# Editing an antibody Fv against a DUF4974 domain-containing protein

The target is a DUF4974 domain-containing protein from uncultured Duncaniella sp.

Target sequence: MFENQPLRCIMRDLSRWYDFDYEFADSDIEEIIFLGSIPRYSDFTIAVSIIEKCSGLRISIRDGKVYIQRK

Starting Fv, numbered sequentially along each chain: VH: QVQLQQWGAGLLKPSETLSLTCAVYGGSLSGDYWSWIRQPPGKGLEWIGEIDDEGSTNYNPSLKSRVTISVDTSKNQFSLKLSSVTAADTAVYYCARDGDENFEFGLDNWGQGTLVTVSS VL: DVVMTQSPLSLPVTPGEPASISCRSSQSPSENTVVEYLDWYLQKPGQSPQLLIYLVKYRASGVPDRFSGSGSGTDFTLKISRVEAEDVGVYYCMQELDGRSTFGQGTKVEIK

Here is the predicted structure of the unmutated complex.
Amino acid sequence: MFENQPLRCIMRDLSRWYDFDYEFADSDIEEIIFLGSIPRYSDFTIAVSIIEKCSGLRISIRDGKVYIQRK
Amino acid sequence: QVQLQQWGAGLLKPSETLSLTCAVYGGSLSGDYWSWIRQPPGKGLEWIGEIDDEGSTNYNPSLKSRVTISVDTSKNQFSLKLSSVTAADTAVYYCARDGDENFEFGLDNWGQGTLVTVSS
Amino acid sequence: DVVMTQSPLSLPVTPGEPASISCRSSQSPSENTVVEYLDWYLQKPGQSPQLLIYLVKYRASGVPDRFSGSGSGTDFTLKISRVEAEDVGVYYCMQELDGRSTFGQGTKVEIK
Repeated sequence: MFENQPLRCIMRDLSRWYDFDYEFADSDIEEIIFLGSIPRYSDFTIAVSIIEKCSGLRISIRDGKVYIQRK
Repeated sequence: QVQLQQWGAGLLKPSETLSLTCAVYGGSLSGDYWSWIRQPPGKGLEWIGEIDDEGSTNYNPSLKSRVTISVDTSKNQFSLKLSSVTAADTAVYYCARDGDENFEFGLDNWGQGTLVTVSS
Repeated sequence: DVVMTQSPLSLPVTPGEPASISCRSSQSPSENTVVEYLDWYLQKPGQSPQLLIYLVKYRASGVPDRFSGSGSGTDFTLKISRVEAEDVGVYYCMQELDGRSTFGQGTKVEIK
């Protein structure tokens, strides 16, 4: 479970768990405090949907790399 | 277990303002979106809009000019106002949770529904 | 405006037989989208709607495994592998796109 952490910490841990590369569109996004909860064994789609819903961000994937940006 | 209970006046005259309240029990407003949906008698569901605990709203564009959704975190409630009603606004109105609690998305908890009738 | 079109609008079925309901969106999400916010709801006679499927394919808690969802882009399908008498009611898809949610017009499933 991940709670009350900067998105940079959340994405670092998710990237290890799901084995993907990622990039924040803006450094301000890295420091957004994630207030939701993500179970350790969630499907990738569920984990991404939790981040999008709780943080109001858009997560996309291109050429196998995950991008995190403002809506 | 989260439960939604809703109330408000069920009979209105044309041009009045519809006003409904939904109270949340067994959970808090934070972390989720809270929605209003309506269903005219014998017809389908129509999404009206939603609000989060910080007051950020999204509205159905077809209703946006007449809709106000508000939240009162101190009472754990959210509300719907729909101005300038006509007979076309006669419907059962539902409140619902759009949340990720228990990692389940979508409108996973619904109020009991309130029939609002706009007289001629 | 997004329009969600369901097919068929009326679906009489025999208990034990499969059923399939189609939902088509007039607007596709961005091509690099990871998550598609497409839900299915059942409204049994005299009841509030209940969530069946969220995020295209995930069953809500307590929903039997005879219900499954699939699809992507603009085309989505709900399948019931073997219809039971308790499955009668009106089924709605709903898409959330750009902060707005839109229901389909509904599919009435009834036993015959």

All structures and binding effects here come from computation rather than measurement.

## Step 1: VL Tyr37Asn + Tyr58Arg

VL Tyr37 packs against target Ser49 and Lys53 and hydrogen-bonds to Glu52. VL Tyr58 hydrogen-bonds to target Asp43 and also rests against Thr45 and Ile46. Does replacing them with asparagine and arginine hurt predicted binding?

Yes, badly. The complex can no longer be modelled with confidence. Losing both rings probably removes too much packing, though neither edit is tested alone. The starting design remains the parent sequence, the best so far.

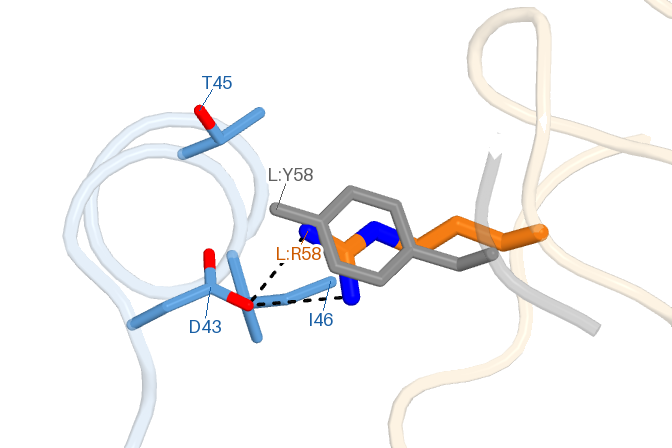
VL Tyr58Arg near target Asp43, Thr45 and Ile46, with the old side chain gray, the new one orange and target residues blue. The close-ups each come from a single predicted structure, whose polar contacts are dashed; the text counts only contacts that most of the models share.

## Step 2: VH Asp98Pro + VL Tyr54Phe + VL Tyr58Glu

VH Asp98 forms a salt bridge with target Lys53, framework residue VL Tyr54 grazes target Ile46, and VL Tyr58 covers target Asp43, Thr45 and Ile46. Do these edits weaken or strengthen the predicted grip?

Neither, it is essentially unchanged, and the parent sequence stays. Pro98 and Phe54 make no lasting contact, Glu58 keeps only target Ile46, and VH Phe103 leaves target Met1. The contacts do not explain this tolerance, but the lost salt bridge appears dispensable.

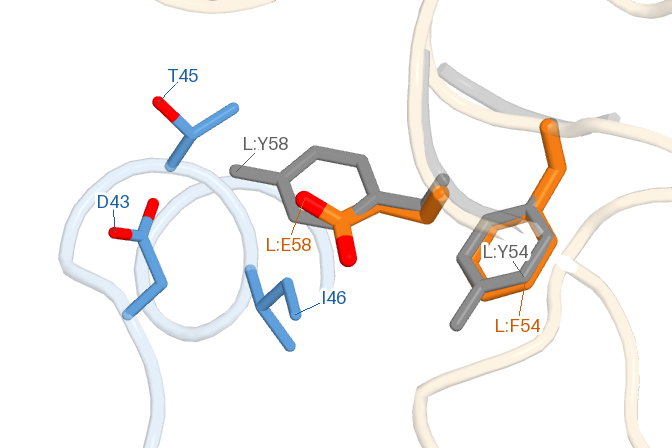
VL Tyr58Glu and Tyr54Phe with target Asp43, Thr45 and Ile46.

## Step 3: VH Asp100Val + VL Asn32Ile + VL Tyr54Leu

VH Asp100 and VL Tyr54 only brush target Cys54 and Ile46, respectively. VL Asn32 packs on target Ile61 and shares a backbone hydrogen bond with it. If all three become aliphatic, does predicted binding go down?

No, it holds steady, and the edits are set aside. Val100 packs on target Lys53, while Leu54 has no steady contact. Ile32 keeps the backbone bond, which needs no particular side chain, and VL Val34 adds one to target Ile59.

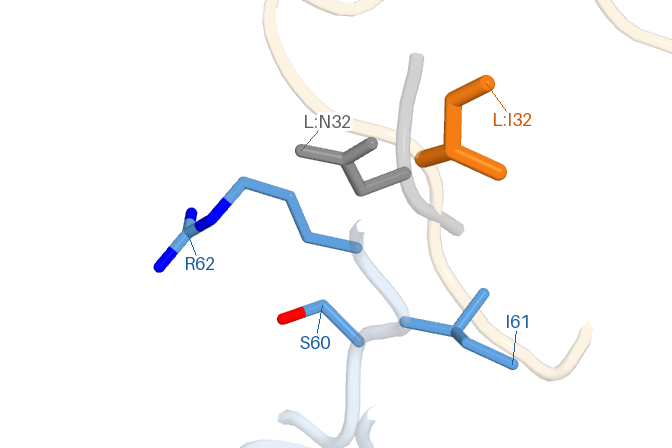
VL Asn32Ile beside target Ser60, Ile61 and Arg62.

## Step 4: VH Phe103Ile + VL Tyr58Lys

VH Phe103, in CDR-H3, spans target Met1, Ser37, Pro39 and Ile50, while VL Tyr58 hydrogen-bonds to target Asp43. Is this pair of edits expected to enhance or reduce affinity?

It is expected to reduce it, so the parent sequence stands. Ile103 reaches only target Pro39 and Ile46. Lys58 forms a salt bridge with Asp43 and keeps Ile46, but the new charge pair apparently cannot make up for the lost aromatic surface.

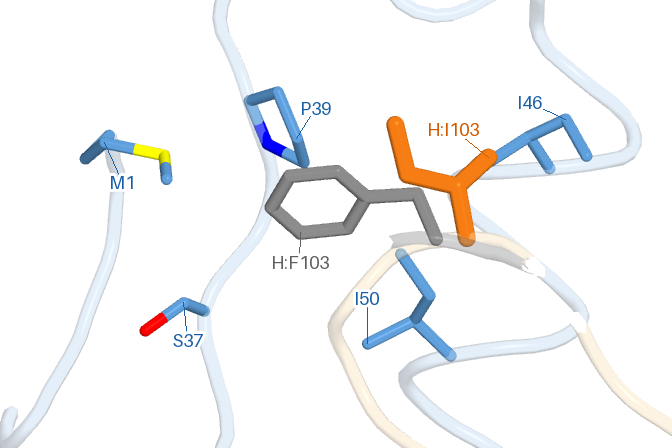
VH Phe103Ile among target Met1, Ser37, Pro39, Ile46 and Ile50.

## Step 5: VH Phe105Ile + VL Asn32Phe + VL Val35Tyr

VH Phe105 lies against target Ser49, Ile50 and Lys53. In CDR-L1, VL Asn32 meets target Ile61, and VL Val35 meets target Val48 and Ser49. Is this variant predicted to bind worse than the parent sequence?

Yes, far worse, and it is dropped. No reliable pose emerges. A tyrosine may crowd the helix face where valine fits, but the other edits could also be responsible.

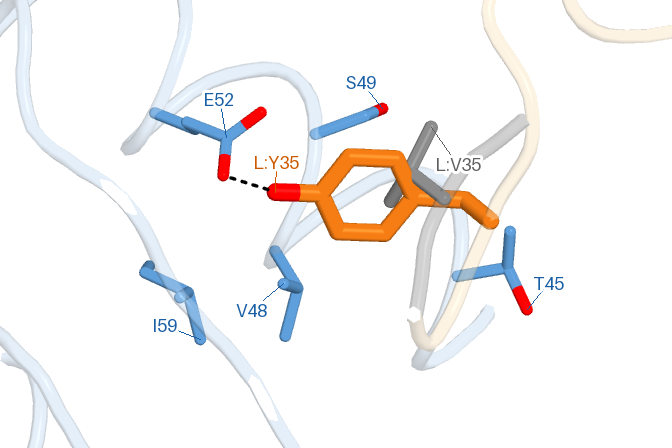
VL Val35Tyr with target Thr45, Val48, Ser49, Glu52 and Ile59.

## Step 6: VH Phe105Glu + VL Val34Thr

VL Val34 nestles among target Phe44, Val48, Ile59, Ser60 and Ile61, and VH Phe105 covers target Ser49, Ile50 and Lys53. Does making both polar hurt predicted binding?

Yes, it does, and neither edit is kept. Glu105 packs on Lys53 and forms a salt bridge with it, but leaves Ser49 and Ile50. Thr34 hydrogen-bonds to the backbone of Ile59 and Ile61, yet packs only on Val48 and Ile61. Its hydroxyl may suit this greasy hollow less well than valine's methyl.

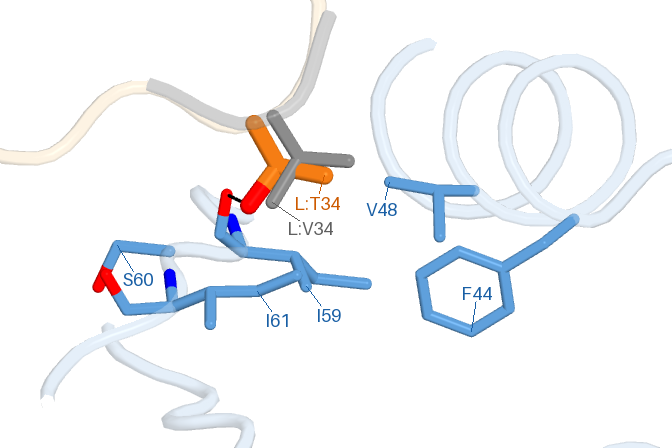
VL Val34Thr among target Phe44, Val48, Ile59, Ser60 and Ile61.

## Step 7: VH Phe105Leu + VL Gly99Asp

VH Phe105 again starts against target Ser49, Ile50 and Lys53, while VL Gly99, in CDR-L3, has no stable contact. Do leucine and aspartate weaken or strengthen the modelled grip?

They strengthen it, and both enter the parent sequence. Leu105 still packs on Ser49 and Lys53, and Asp99 forms a salt bridge with target Lys71. That added pairing is a plausible source of the gain, though the edits are not separated.

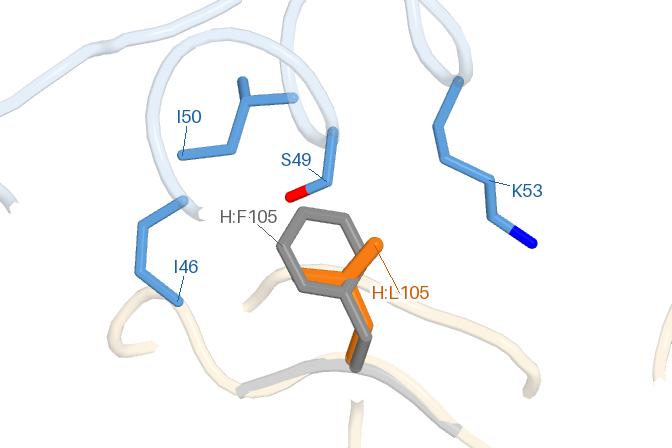
VH Phe105Leu near target Ile46, Ser49, Ile50 and Lys53.

## Step 8: VH Asp100Ile

VH Asp100 now makes glancing contact with target Ile50 and Cys54. If it becomes isoleucine, does predicted binding go down?

No, it goes up, and Ile100 is carried forward. It packs on target Lys53, as VH Leu105 loses its own packing there. Lysine's long hydrocarbon stem probably offers a good nonpolar surface. Valine made the same contact in step 3 without a net gain, but it is smaller and came with other edits.

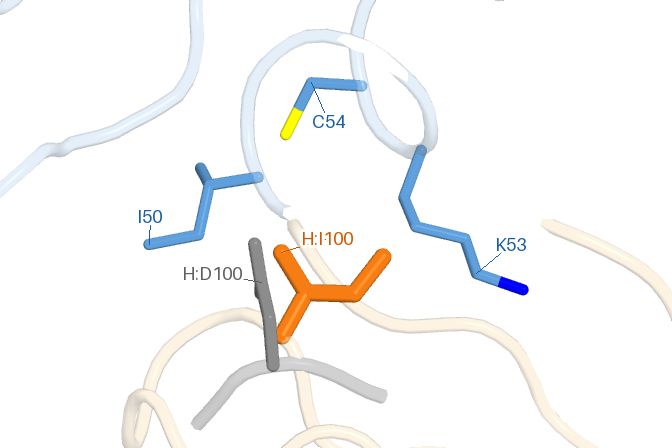
VH Asp100Ile beside target Ile50, Lys53 and Cys54.

## Step 9: VL Val35His + Leu55Ser + Tyr58Gln

VL Val35 packs on target Thr45, Val48 and Ser49, VL Leu55 on Ser49, and VL Tyr58 on Asp43, Thr45 and Ile46. Are these polar replacements expected to enhance or reduce affinity?

A large reduction is expected, so the parent sequence stays. The model finds no dependable binding arrangement. Together, the edits probably strip too much nonpolar cover from the target helix.

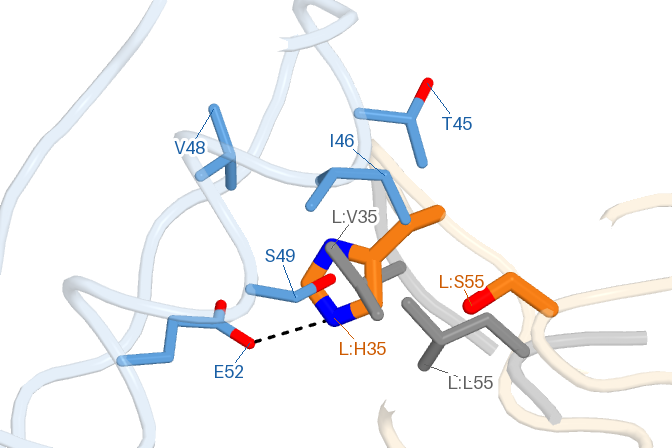
VL Val35His and Leu55Ser with target Thr45, Ile46, Val48, Ser49 and Glu52.

## Step 10: VH Tyr33Ser

VH Tyr33, in CDR-H1, only skims target Lys53. Is the serine variant predicted to bind worse than the parent sequence?

No, they are comparable, and the tyrosine stays. Ser33 makes no persistent contact, which suggests that the ring contributes little.

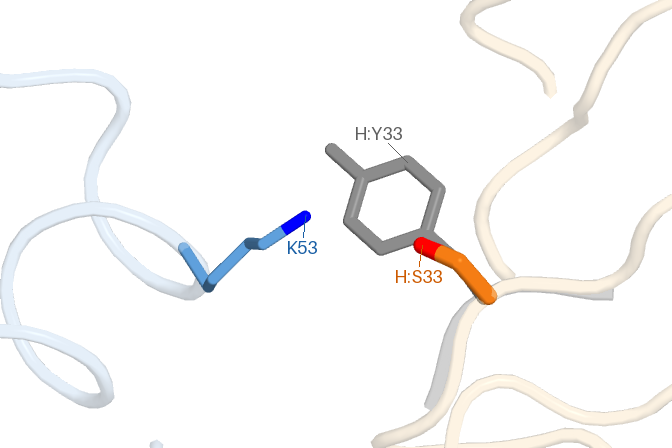
VH Tyr33Ser near target Lys53.

## Step 11: VL Asn32Asp + Tyr54Met + Leu55Asp

VL Asn32 has its backbone bond to target Ile61 and packs on Ile61 and Arg62. VL Tyr54 grazes target Ile46, and VL Leu55 rests on target Ser49. Do these edits hurt predicted binding?

Yes, and they are discarded. Asp32 keeps the backbone bond and forms salt bridges with target Arg58 and Arg62. Met54 has no steady contact, Asp55 hydrogen-bonds to Ser49, and VH Leu105 gains packing on target Ile46 and Ile50. However, VL Tyr37 loses a bond to the Ser49 backbone, and VL Glu96 loses its salt bridge with target Lys53. The cost of partly burying Asp55 may outweigh the gains.

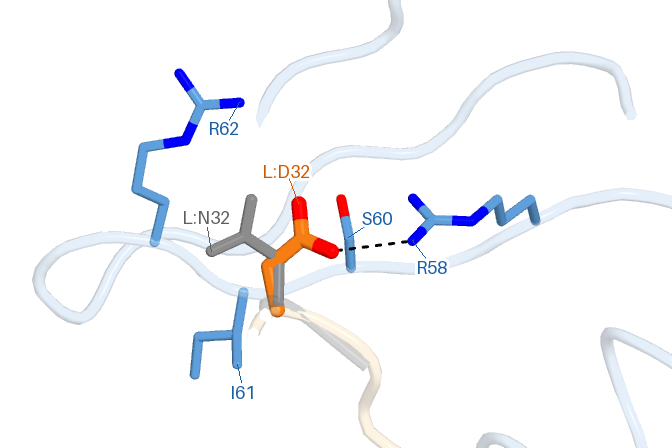
VL Asn32Asp with target Arg58, Ser60, Ile61 and Arg62.

## Step 12: VH Leu105Glu + VL Glu96Ala

VH Leu105 now lightly touches target Ser49, Ile50 and Lys53, while VL Glu96 forms a salt bridge with Lys53. Does moving the acid between chains weaken or strengthen the predicted grip?

Neither, and the parent sequence is retained. Ala96 loses contact and VL Tyr37 loses its bond to the Ser49 backbone, but Glu105 pairs with Lys53. One acid seems to substitute for the other, which also casts suspicion on Thr34 in step 6.

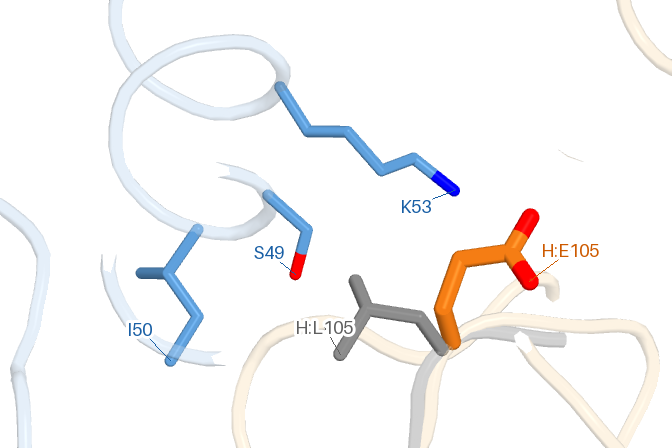
VH Leu105Glu beside target Ser49, Ile50 and Lys53.

## Step 13: VH Tyr33Ile + VL Asn32Glu + VL Glu96Gly

VH Tyr33 skims target Lys53, VL Glu96 pairs with its charge, and VL Asn32 sits against target Ile61 and Arg62. With these edits, does predicted binding go down?

No, it stays about level, and none is adopted. Ile33 still brushes Lys53, and Glu32 keeps the backbone bond and packing with Ile61. Gly96 gives up the salt bridge, so that pairing appears optional even without a new one.

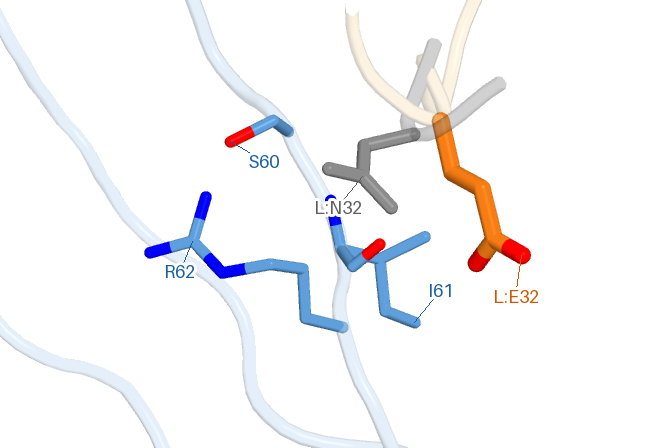
VL Asn32Glu near target Ser60, Ile61 and Arg62.

## Step 14: VL Ser30Pro + Asn32Gly + Leu38Phe

In CDR-L1, VL Ser30 and Leu38 have no steady target contact, while VL Asn32 meets target Ile61 and Arg62. Are these edits expected to enhance or reduce affinity?

They are expected to enhance it, and all three join the parent sequence. Pro30 packs on target Arg58, VL Glu31 gains a backbone hydrogen bond to Arg58, and Gly32 keeps the bond to Ile61. Phe38 stays off the interface. Rigid proline and flexible glycine may fit the loop better to the target strand, though no edit is isolated.

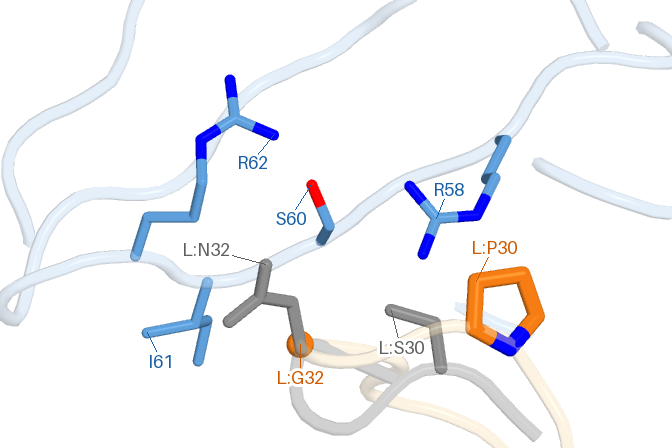
VL Asn32Gly and Ser30Pro along target Arg58, Ser60, Ile61 and Arg62.

## Step 15: VH Ile100Asp + VL Pro30Glu + VL Gly32Arg

VH Ile100 packs on target Lys53, VL Pro30 packs on target Arg58, and VL Gly32 bonds to the backbone of target Ile61. Is this charged variant predicted to bind worse than the parent sequence?

Yes, worse, so it is left behind. Asp100 only grazes target Ile50 and Cys54, and Glu30 loses contact. Arg32 keeps the backbone bond and packs on Ile61. VL Glu31 trades its Arg58 bond for a salt bridge with target Arg62, and VL Val34 gains a backbone bond to target Ile59. Undoing step 8 likely explains some of the decline.

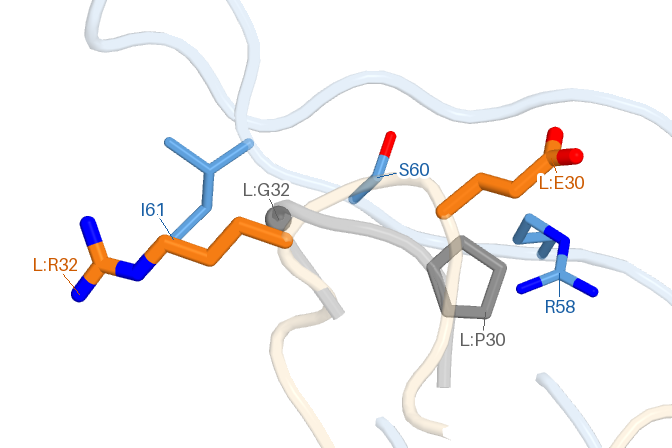
VL Gly32Arg and Pro30Glu with target Arg58, Ser60 and Ile61.

## Step 16: VL Val34Thr + Leu55Thr

VL Val34 fills the hollow between target Phe44, Val48 and the Ile59–Ile61 strand, and VL Leu55 packs on target Ser49. Do threonines here hurt predicted binding?

Yes, severely, and the parent sequence stays. Thr34 hydrogen-bonds to the Ile59 backbone and keeps to the strand, but leaves Phe44 and Val48. Thr55 only brushes target Thr45 and Ser49, and VL Tyr37 loses its bond to the Ser49 backbone. Looser packing on the helix is the likely cause.

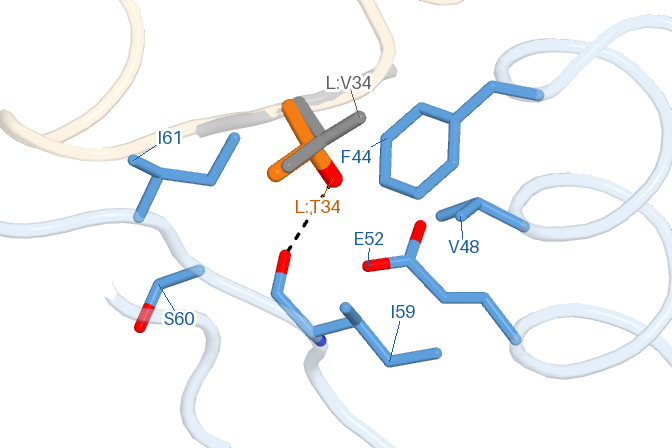
VL Val34Thr with target Phe44, Val48, Glu52, Ile59, Ser60 and Ile61.

## Step 17: VH Leu105Arg + VL Tyr37Phe

VH Leu105 lightly touches target Ser49, Ile50 and Lys53. VL Tyr37 packs on Ser49 and Lys53 and hydrogen-bonds to target Glu52 and the Ser49 backbone. Do these edits weaken or strengthen the predicted grip?

They weaken it greatly and are not kept. Phe37, lacking the hydroxyl, retains only packing on Ser49. Arg105 bonds to the Ser49 backbone but puts a positive charge beside Lys53. That lysine gains contacts with VH Tyr33 and Glu50, while VH Ile100 shifts to target Ile50 and VL Glu31 loses its bond to target Arg58. Repulsion and lost hydrogen bonds may both contribute.

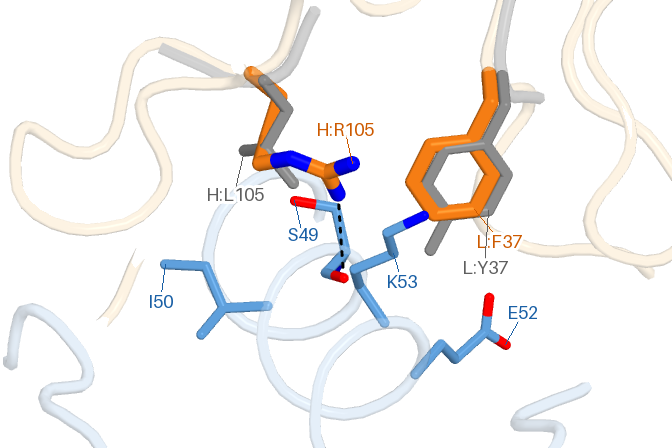
VL Tyr37Phe and VH Leu105Arg with target Ser49, Ile50, Glu52 and Lys53.

## The resulting design

The best design comes from step 14 and carries VH Asp100Ile + Phe105Leu and VL Ser30Pro + Asn32Gly + Leu38Phe + Gly99Asp. It is predicted to bind far better than the starting Fv, with a confidently modelled interface.

Final sequence: VH: QVQLQQWGAGLLKPSETLSLTCAVYGGSLSGDYWSWIRQPPGKGLEWIGEIDDEGSTNYNPSLKSRVTISVDTSKNQFSLKLSSVTAADTAVYYCARDGIENFELGLDNWGQGTLVTVSS VL: DVVMTQSPLSLPVTPGEPASISCRSSQSPPEGTVVEYFDWYLQKPGQSPQLLIYLVKYRASGVPDRFSGSGSGTDFTLKISRVEAEDVGVYYCMQELDDRSTFGQGTKVEIK

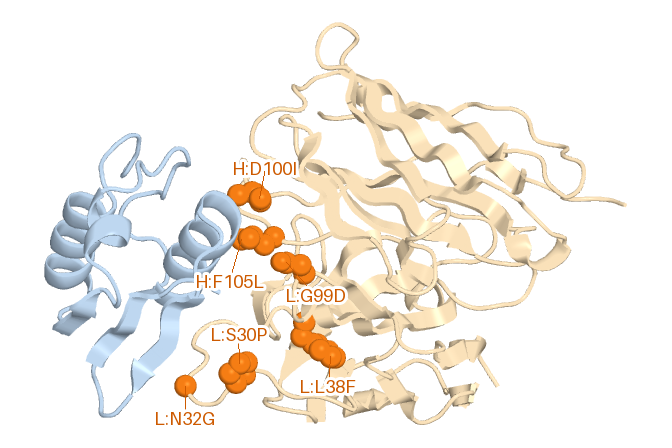
The whole final complex, with the target pale blue, the binder pale orange and side chains that differ from the start as orange spheres.

## What this target wants from a binder

The predictions favor close nonpolar packing on the target helix from Phe44 to Cys54: valine at VL 34 and 35, leucine at VL 55, and isoleucine at VH 100 against target Lys53. They also favor phenylalanine at VH 103, over target Met1, Ser37, Pro39 and Ile50, and tyrosine at VL 37, with its hydroxyl bonded to the helix. Only the VH 100 preference rests on an isolated edit.

Along the target strand, the favored loop has VL Pro30 against Arg58 and VL Gly32 bonded to the Ile61 backbone. VL Asp99 adds a salt bridge with target Lys71, while VH 105 accepts leucine or, with VL Glu96 removed, glutamate. VH 33 and 98 and VL 54 and 96 look more forgiving, and VL Tyr58 can give way to glutamate in at least one combination.

The predictions disfavor polar residues at VL 34 and 55, bulky rings at VL 35, and positive charge beside target Lys53. Above all, they argue against giving up snug packing to gain a salt bridge or hydrogen bond.